# Side-chain preferences of a minibinder for a Levilactobacillus transcriptional regulator

A tyrosine projects from one helix of the target, a transcriptional regulator from Levilactobacillus, beside a low patch of alanines bordered by charged residues. An 82-residue minibinder is modelled against this site. All structures and binding effects here, however credible, are computed rather than measured.

Target sequence (possibly a single domain): MITWRGGGNLRIGTFRYIEDILHDYPSTDRYIREREQQIAVPYWPADEVTTERSQGGGKHPQTRVAITIATDRYLRLLRENQAVIAETLAESDEDTQAIITALYFKRNSILTITGVAYQLHIGRSAASRKRTRFFNTVAKRLGFRC

Starting binder: SSEEEARKIFEKEVERLSSNGDWDVEPVNDPANKYEIYIFFFYNHMIFLILFGDRIYYFRARGEKQFRKSLKLLKEIDRESQ

Modelled complex:
Amino acid sequence: MITWRGGGNLRIGTFRYIEDILHDYPSTDRYIREREQQIAVPYWPADEVTTERSQGGGKHPQTRVAITIATDRYLRLLRENQAVIAETLAESDEDTQAIITALYFKRNSILTITGVAYQLHIGRSAASRKRTRFFNTVAKRLGFRC
Amino acid sequence: SSEEEARKIFEKEVERLSSNGDWDVEPVNDPANKYEIYIFFFYNHMIFLILFGDRIYYFRARGEKQFRKSLKLLKEIDRESQ
């Protein structure tokens, strides 16, 4: 059964997920590079011991395979999230960009939507609608059903 | 035996998570078949479920920090198996 309630459309889980990836957005390029390096230089359990590396002796740990699979899946997620947020920001008006930046991109921000609205000289309801529109656009581009 | 008991518990948990409908499941194939590993994905959540002999490991990660911790734990499990 689809729950529809005017204007608000997003499920709580989807809203929290988008908040999580927005909080990570300033660091996402670094996280991507870290994951890319992990795939390019695979984990070897004995890399730092004097154990001689031998020709493919069948000692490939399943954990290396698991790490590679999880890392690849997470890297694809990071890339998709970064691209969608960047695109949506670029298409947004200045007030929306300022709202998202103040709420999510600044480290240790304690601002509320009300505080940001005050700083921008717009109504709280207008600021809230701009954030909701941004979240709805991001959700649609990520393939969430609203 | 304790290994048979661990395997039954493990298989029941794999079935429970796989039948949930929310999780995308990825079995980890290994020709040596030393571990049995399943990874379950739901957005930025991952569950690692691992059987090694009579031991079952279960850990859950959400987001970057917990993902890094999970990779470290996987490496630790491998060291313990030596």

The binder's strands lie across target A66, I69 and A70, while its second helix meets target R35, I67 and the tyrosine, Y74. Each mutant is built from the running best and compared with it. Substitutions always refer to the binder.

## 1. E36D, G63V and E64K

Binder E36 and G63 only graze the target, whereas E64, in the second helix, forms a salt bridge with target R35 and contacts target Y31 and Y74. The mutant is predicted to be severely damaging. K64 pairs with target D24 instead, and V63 has no stable partner. Reversing the charge near the arginine is a plausible cause, though not an isolated one.

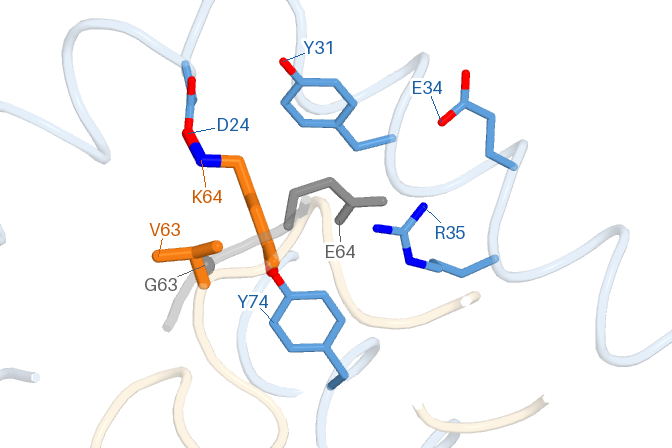
E64K and G63V near target D24, R35 and Y74, with old side chains gray, new ones orange and target residues blue. Throughout, dashed lines are the polar contacts of just the one model drawn; the description keeps to bonds found in a majority of the models.

## 2. E26R, E36P and F41N

On the binder's strands, E26 rests against target I69, E36 brushes target Q62, and F41 covers target A70 and R73. Computed binding goes down sharply. The pose moves, R26 approaches the like-charged target R73, and N41 hydrogen-bonds to that arginine but leaves the alanine. Repulsion, lost packing and a proline that cannot donate a backbone hydrogen bond may all contribute.

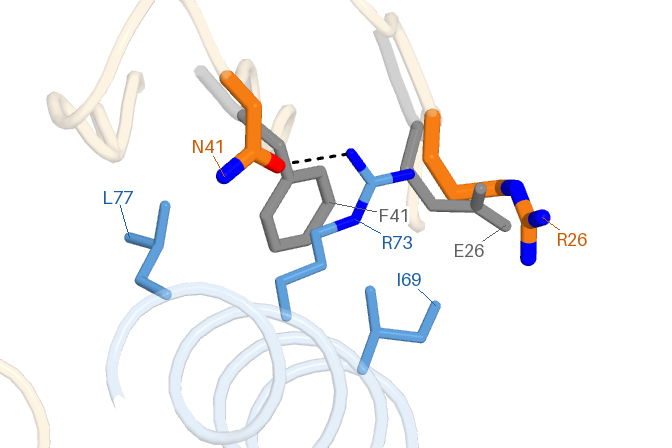
F41N and E26R beside target I69 and R73, with the old binder laid onto the new pose.

## 3. I39F and E64D

Binder I39, on the second strand, packs against target A66 and I69, while E64 pairs with target R35. This mutant is predicted to bind far worse. D64 keeps the salt bridge and F39 reaches target A70, but the pose shifts and binder I37 and F41 lose their alanine contacts. The larger ring may crowd the flat surface.

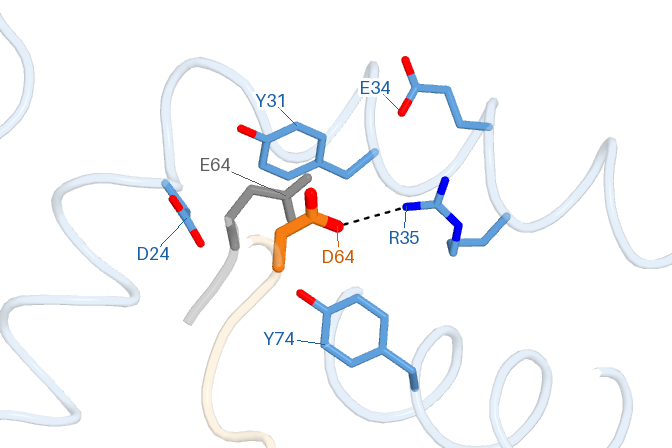
E64D among target D24, Y31, R35 and Y74.

## 4. K34Q, Y43I and F67N

In the binder's loops, K34 grazes target Q62 and Y43 lies against target Y17 and F144. Helical F67 spans target R35, A70, T71 and Y74. The substitutions are predicted to impair binding. I43 leaves target Y17, and N67 hydrogen-bonds to target R35 but packs only against the tyrosine. A small amide may be a poor replacement for a hydrophobic group here.

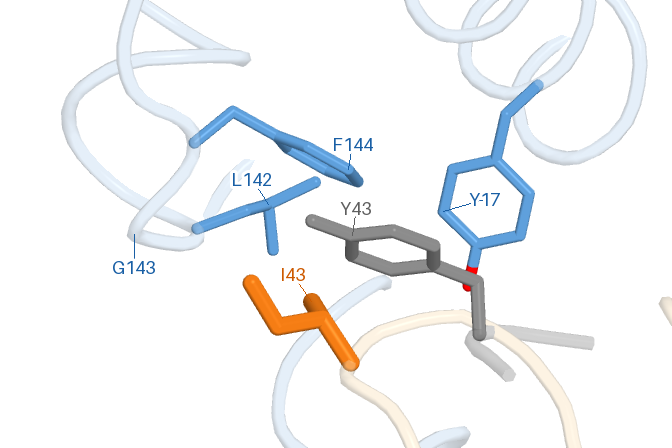
Y43I near target Y17, G143 and F144.

## 5. D24Y and G63K

Binder D24, on the first strand, forms a salt bridge with target R73, and loop residue G63 skims target Y74. Computed binding is essentially unchanged, and the starting design stays. Y24 finds no lasting partner, but K63 pairs with target D20, so one salt bridge may compensate for the other.

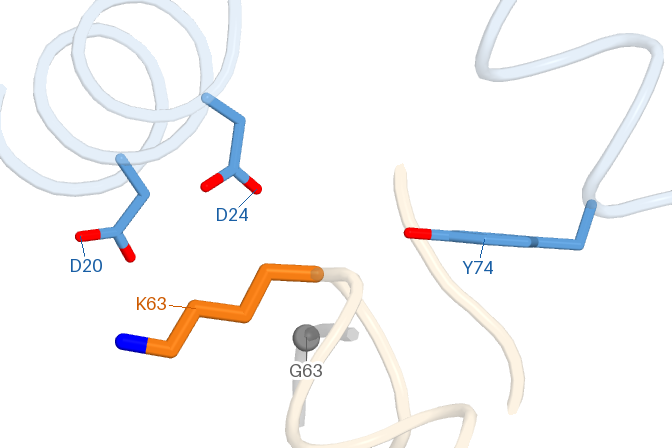
G63K near target D20, D24 and Y74.

## 6. G63F, F67Q and K75A

Binder G63 sits at the edge of target Y74, F67 covers that tyrosine and target A70, and K75 leans on target Y43 and I67. The mutant underperforms badly in silico. No reliable pose emerges, so its contacts are unknown. Making position 67 polar while trimming position 75 could weaken the helix's packing in two places.

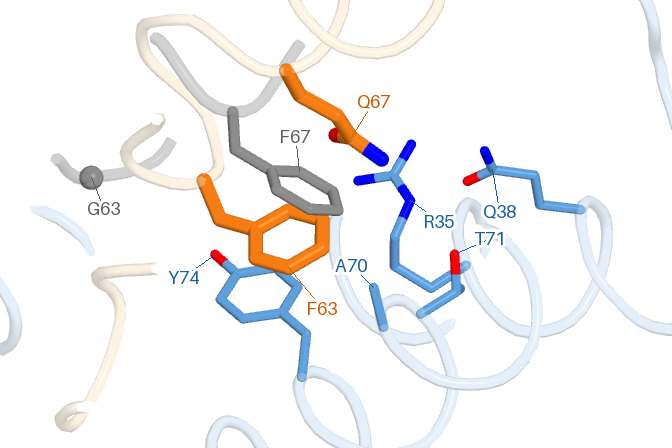
F67Q and G63F with target R35, A70 and Y74.

## 7. F41I, F48L and E64F

Binder F41 and F48, on neighbouring strands, both cover target A70, and E64 supplies the acid for target R35. The combination is predicted to be highly damaging. The complex cannot be modelled with confidence, and the loss of two rings cannot be separated from the loss of the charge.

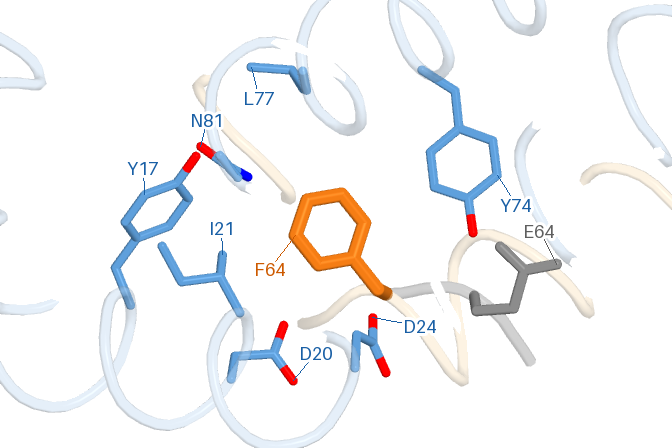
E64F with target Y17, D20, D24 and Y74.

## 8. F48L and F67Y

Binder F48 and F67 meet target A70 from the sheet and the helix, respectively. Computed binding falls steeply, again without a dependable pose. Although both substitutions look conservative, leucine may fill the space poorly, and tyrosine may bring a hydroxyl into nonpolar surroundings.

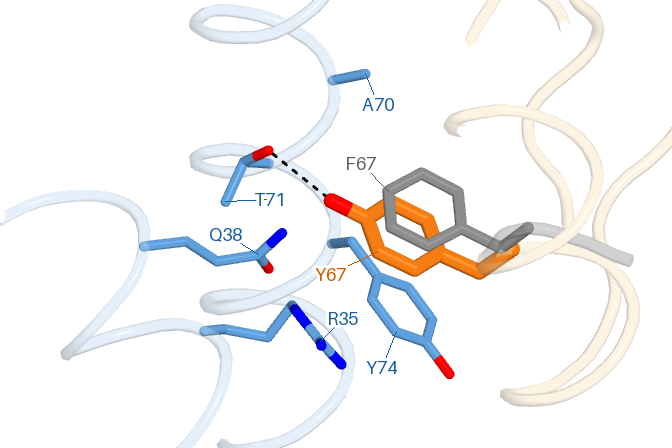
F67Y with target R35, A70, T71 and Y74.

## 9. D30H, R68Y and D78W

Binder loop residue D30 touches target Q62. On the second helix, R68 pairs with target E34, and D78 contacts target P45 and T63. The mutant is predicted to bind worse. In a shifted pose, W78 packs against target P61 and T63, while H30 and Y68 scarcely reach the target. The tryptophan's packing apparently does not offset the lost contacts.

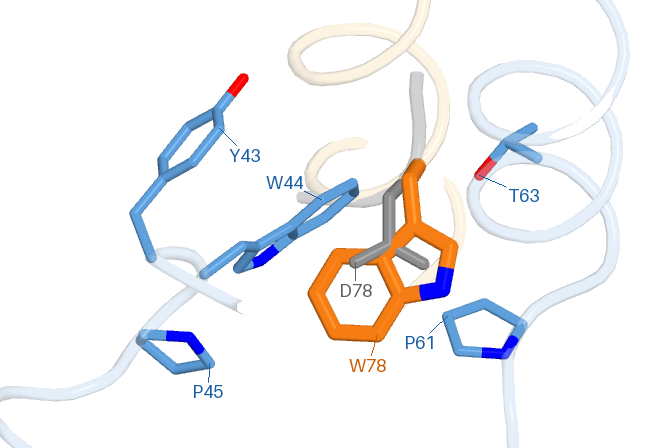
D78W near target P45, P61 and T63.

## 10. F41E, E64Q and F67R

Binder F41 and F67 both cover target A70, and E64 pairs with target R35. These substitutions are predicted to impair binding greatly. No trustworthy pose is obtained, but placing two charges over a nonpolar patch while neutralizing the arginine's partner is a likely explanation.

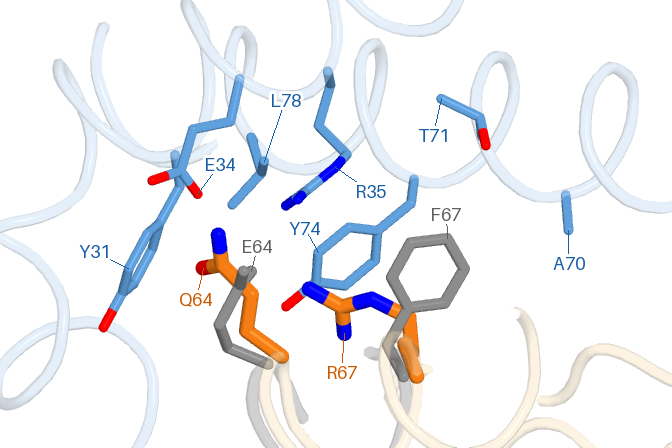
E64Q and F67R near target R35, A70 and Y74, with the mutant laid onto the earlier design's pose.

## 11. Y35T, M46R and F67W

Binder Y35, on the second strand, makes a backbone hydrogen bond with target Q62. M46, on the third, covers target A70 and Y74, as does F67. The mutant underperforms in silico. T35 adds a hydrogen bond to target H60 and W67 retains the phenylalanine's partners, but R46 has almost no contact. Losing the methionine's packing is the most evident suspect.

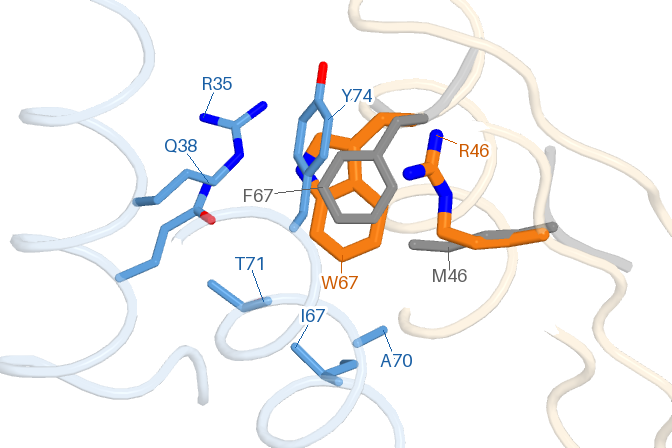
F67W and M46R around target R35, A70 and Y74.

## 12. K34Y and Y35I

Binder K34 hardly reaches target Q62, with which Y35 makes a backbone hydrogen bond. The pair is predicted to be advantageous, and this mutant becomes the running best. I35 packs against target H60 and Q62, binder F52 also meets the histidine, and binder I37 gains target T63. Since Y34 has no stable contact, the benefit may come from the compact, strand-favoring isoleucine, although neither substitution is tested alone.

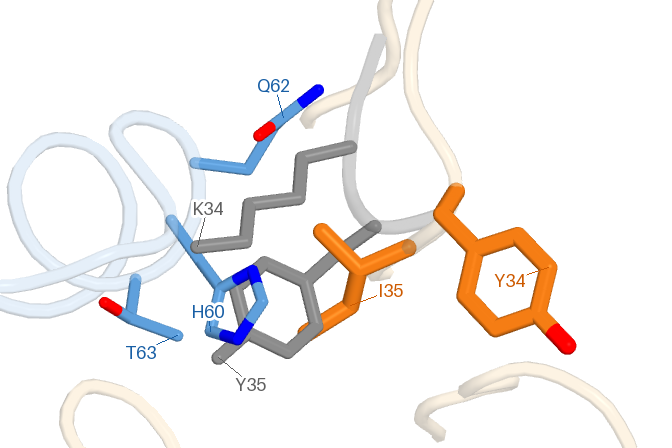
Y35I and K34Y beside target H60, Q62 and T63.

## 13. I35A, F67L and R79H

Binder I35 lies against target H60 and Q62, F67 spans target R35, A70, T71 and Y74, and R79, late in the second helix, grazes target Y43 and K59. The substitutions are predicted to be tolerated, without displacing the running best. A35 still touches target H60, L67 keeps only target Y74, and H79 remains marginal. Smaller nonpolar groups seem sufficient at 35 and 67.

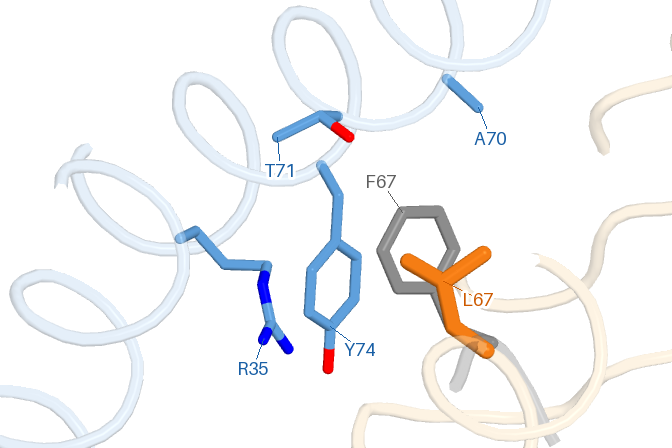
F67L with target R35, A70, T71 and Y74.

## 14. Y43L, R62K and E64D

Binder Y43 packs against target Y17 and F144, R62 on the fourth strand pairs with target D20, and E64 pairs with target R35. This mutant outperforms the running best in silico and replaces it. L43, K62 and D64 preserve those interactions, D64 also packs against target Y74, and binder F41 regains target A70. Shorter side chains may allow a closer fit, though the credit cannot be divided. The result also points to I39F as the likelier problem in mutant 3.

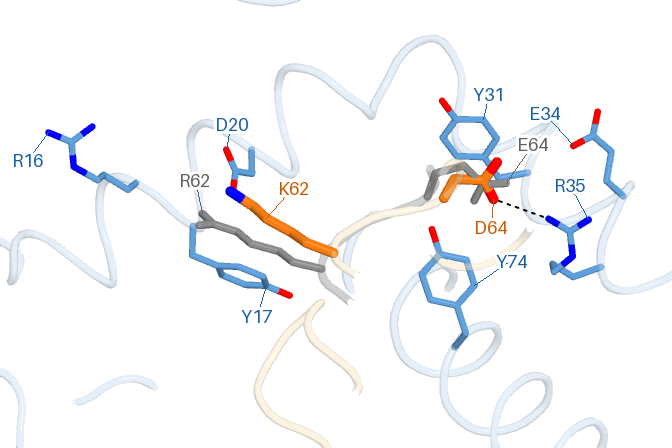
E64D and R62K near target D20, Y31, R35 and Y74.

## 15. F48M and R68Y

Binder F48 covers target A70, and R68 now lies against target R35 despite their shared charge. Computed binding goes down. Y68 moves to target Q38, M48 has no persistent contact, and binder M46 loses target A70 and Y74. The ring at 48 may support its neighbour's packing, but R68Y also appears in mutant 9 and could share responsibility.

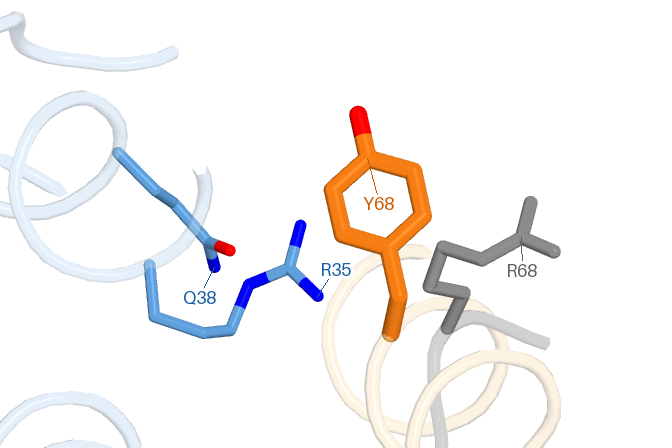
R68Y near target R35 and Q38.

## 16. F67L and Q82N

Binder F67 contacts target R35, A70, T71 and Y74, while the terminal Q82 has no stable partner. Predicted binding stays level, and neither substitution is kept. L67 packs only against target Y74, and N82 remains free. This nearly isolates F67L and suggests that a hydrophobic contact with the tyrosine matters more than the ring itself.

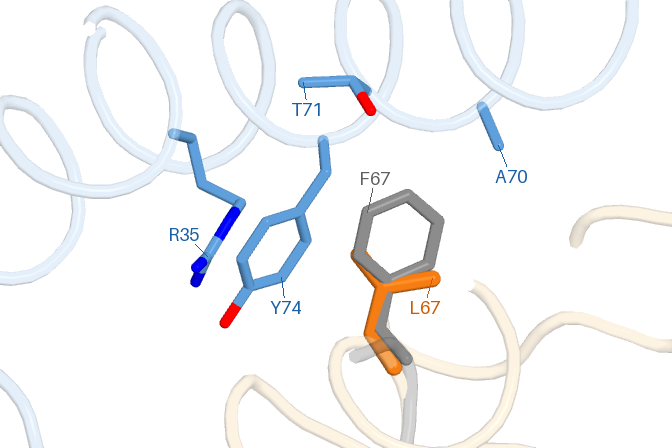
F67L beside target A70, T71 and Y74.

## 17. L71F and S81G

Binder L71, in the second helix, rests on target I67, and S81 in the tail hydrogen-bonds to target K59. The pair is predicted to be neutral and is not carried forward. G81 makes a backbone hydrogen bond with target H60. F71 adds target Q38 and A70, but binder F67 loses target R35, A70 and T71, so the rings may compete for space.

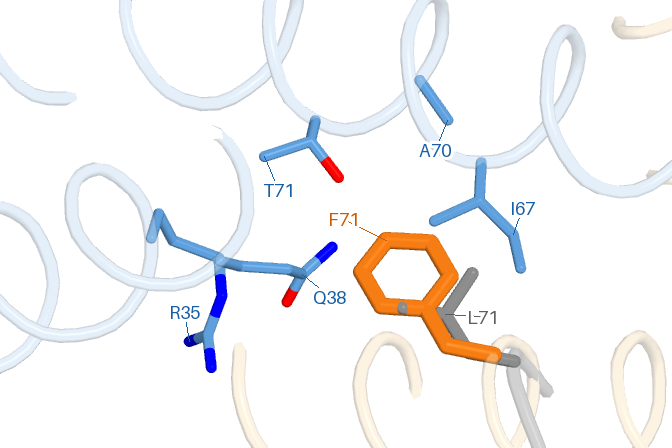
L71F among target Q38, I67 and A70.

## 18. P27T, L71V and Q82N

Neither binder P27, on the first strand, nor Q82 has a lasting target contact, while L71 touches target I67. The mutant is predicted to be tolerated, leaving the running best in place. V71 retains the contact and the other two make none, suggesting that a small hydrophobic group is enough at 71.

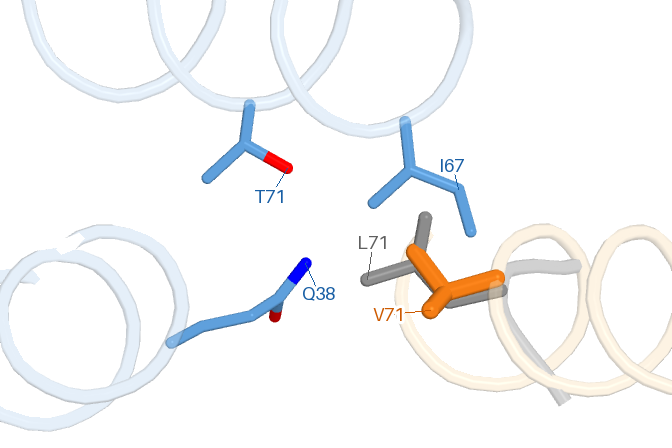
L71V near target Q38, I67 and T71.

## What the target asks of a binder

The best design is mutant 14, which carries K34Y, Y35I, Y43L, R62K and E64D and is predicted to bind far better than the start, with a confidently modelled interface.

Final binder: SSEEEARKIFEKEVERLSSNGDWDVEPVNDPANYIEIYIFFFLNHMIFLILFGDRIYYFRAKGDKQFRKSLKLLKEIDRESQ

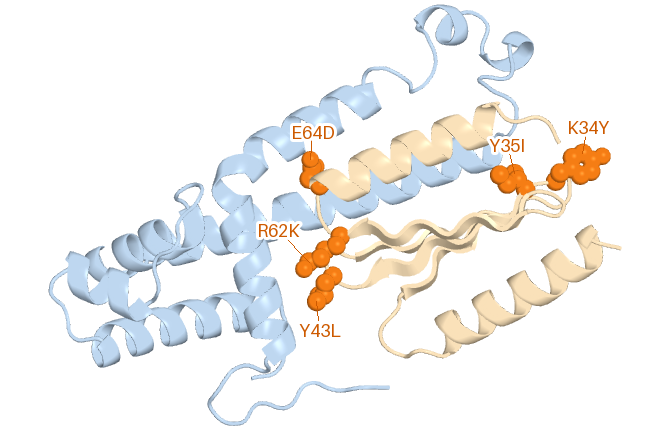
The final complex, with the target pale blue, the binder pale orange and side chains that differ from the start as orange spheres.

The predictions favor nonpolar cover over target A66, A70 and Y74, supplied by binder I37, I39, F41, M46, F48 and F67. Every mutant replacing F41 or F48 fares worse, although always alongside other substitutions. Binder position 67 accepts phenylalanine or leucine, and 71 accepts hydrophobic groups of several sizes.

Around this centre, the predictions favor an acid at binder position 64 for target R35, a base at 62 for target D20, leucine at 43 against target Y17 and F144, and a compact nonpolar residue at 35 beside target H60. Binder D78 adds hydrogen bonds to target K59, H60 and T63. On this evidence, the features to avoid are polar or charged groups at binder positions 41, 46 and 67, extra bulk at 39, tyrosine at 68, and loss of the negative charge at 64.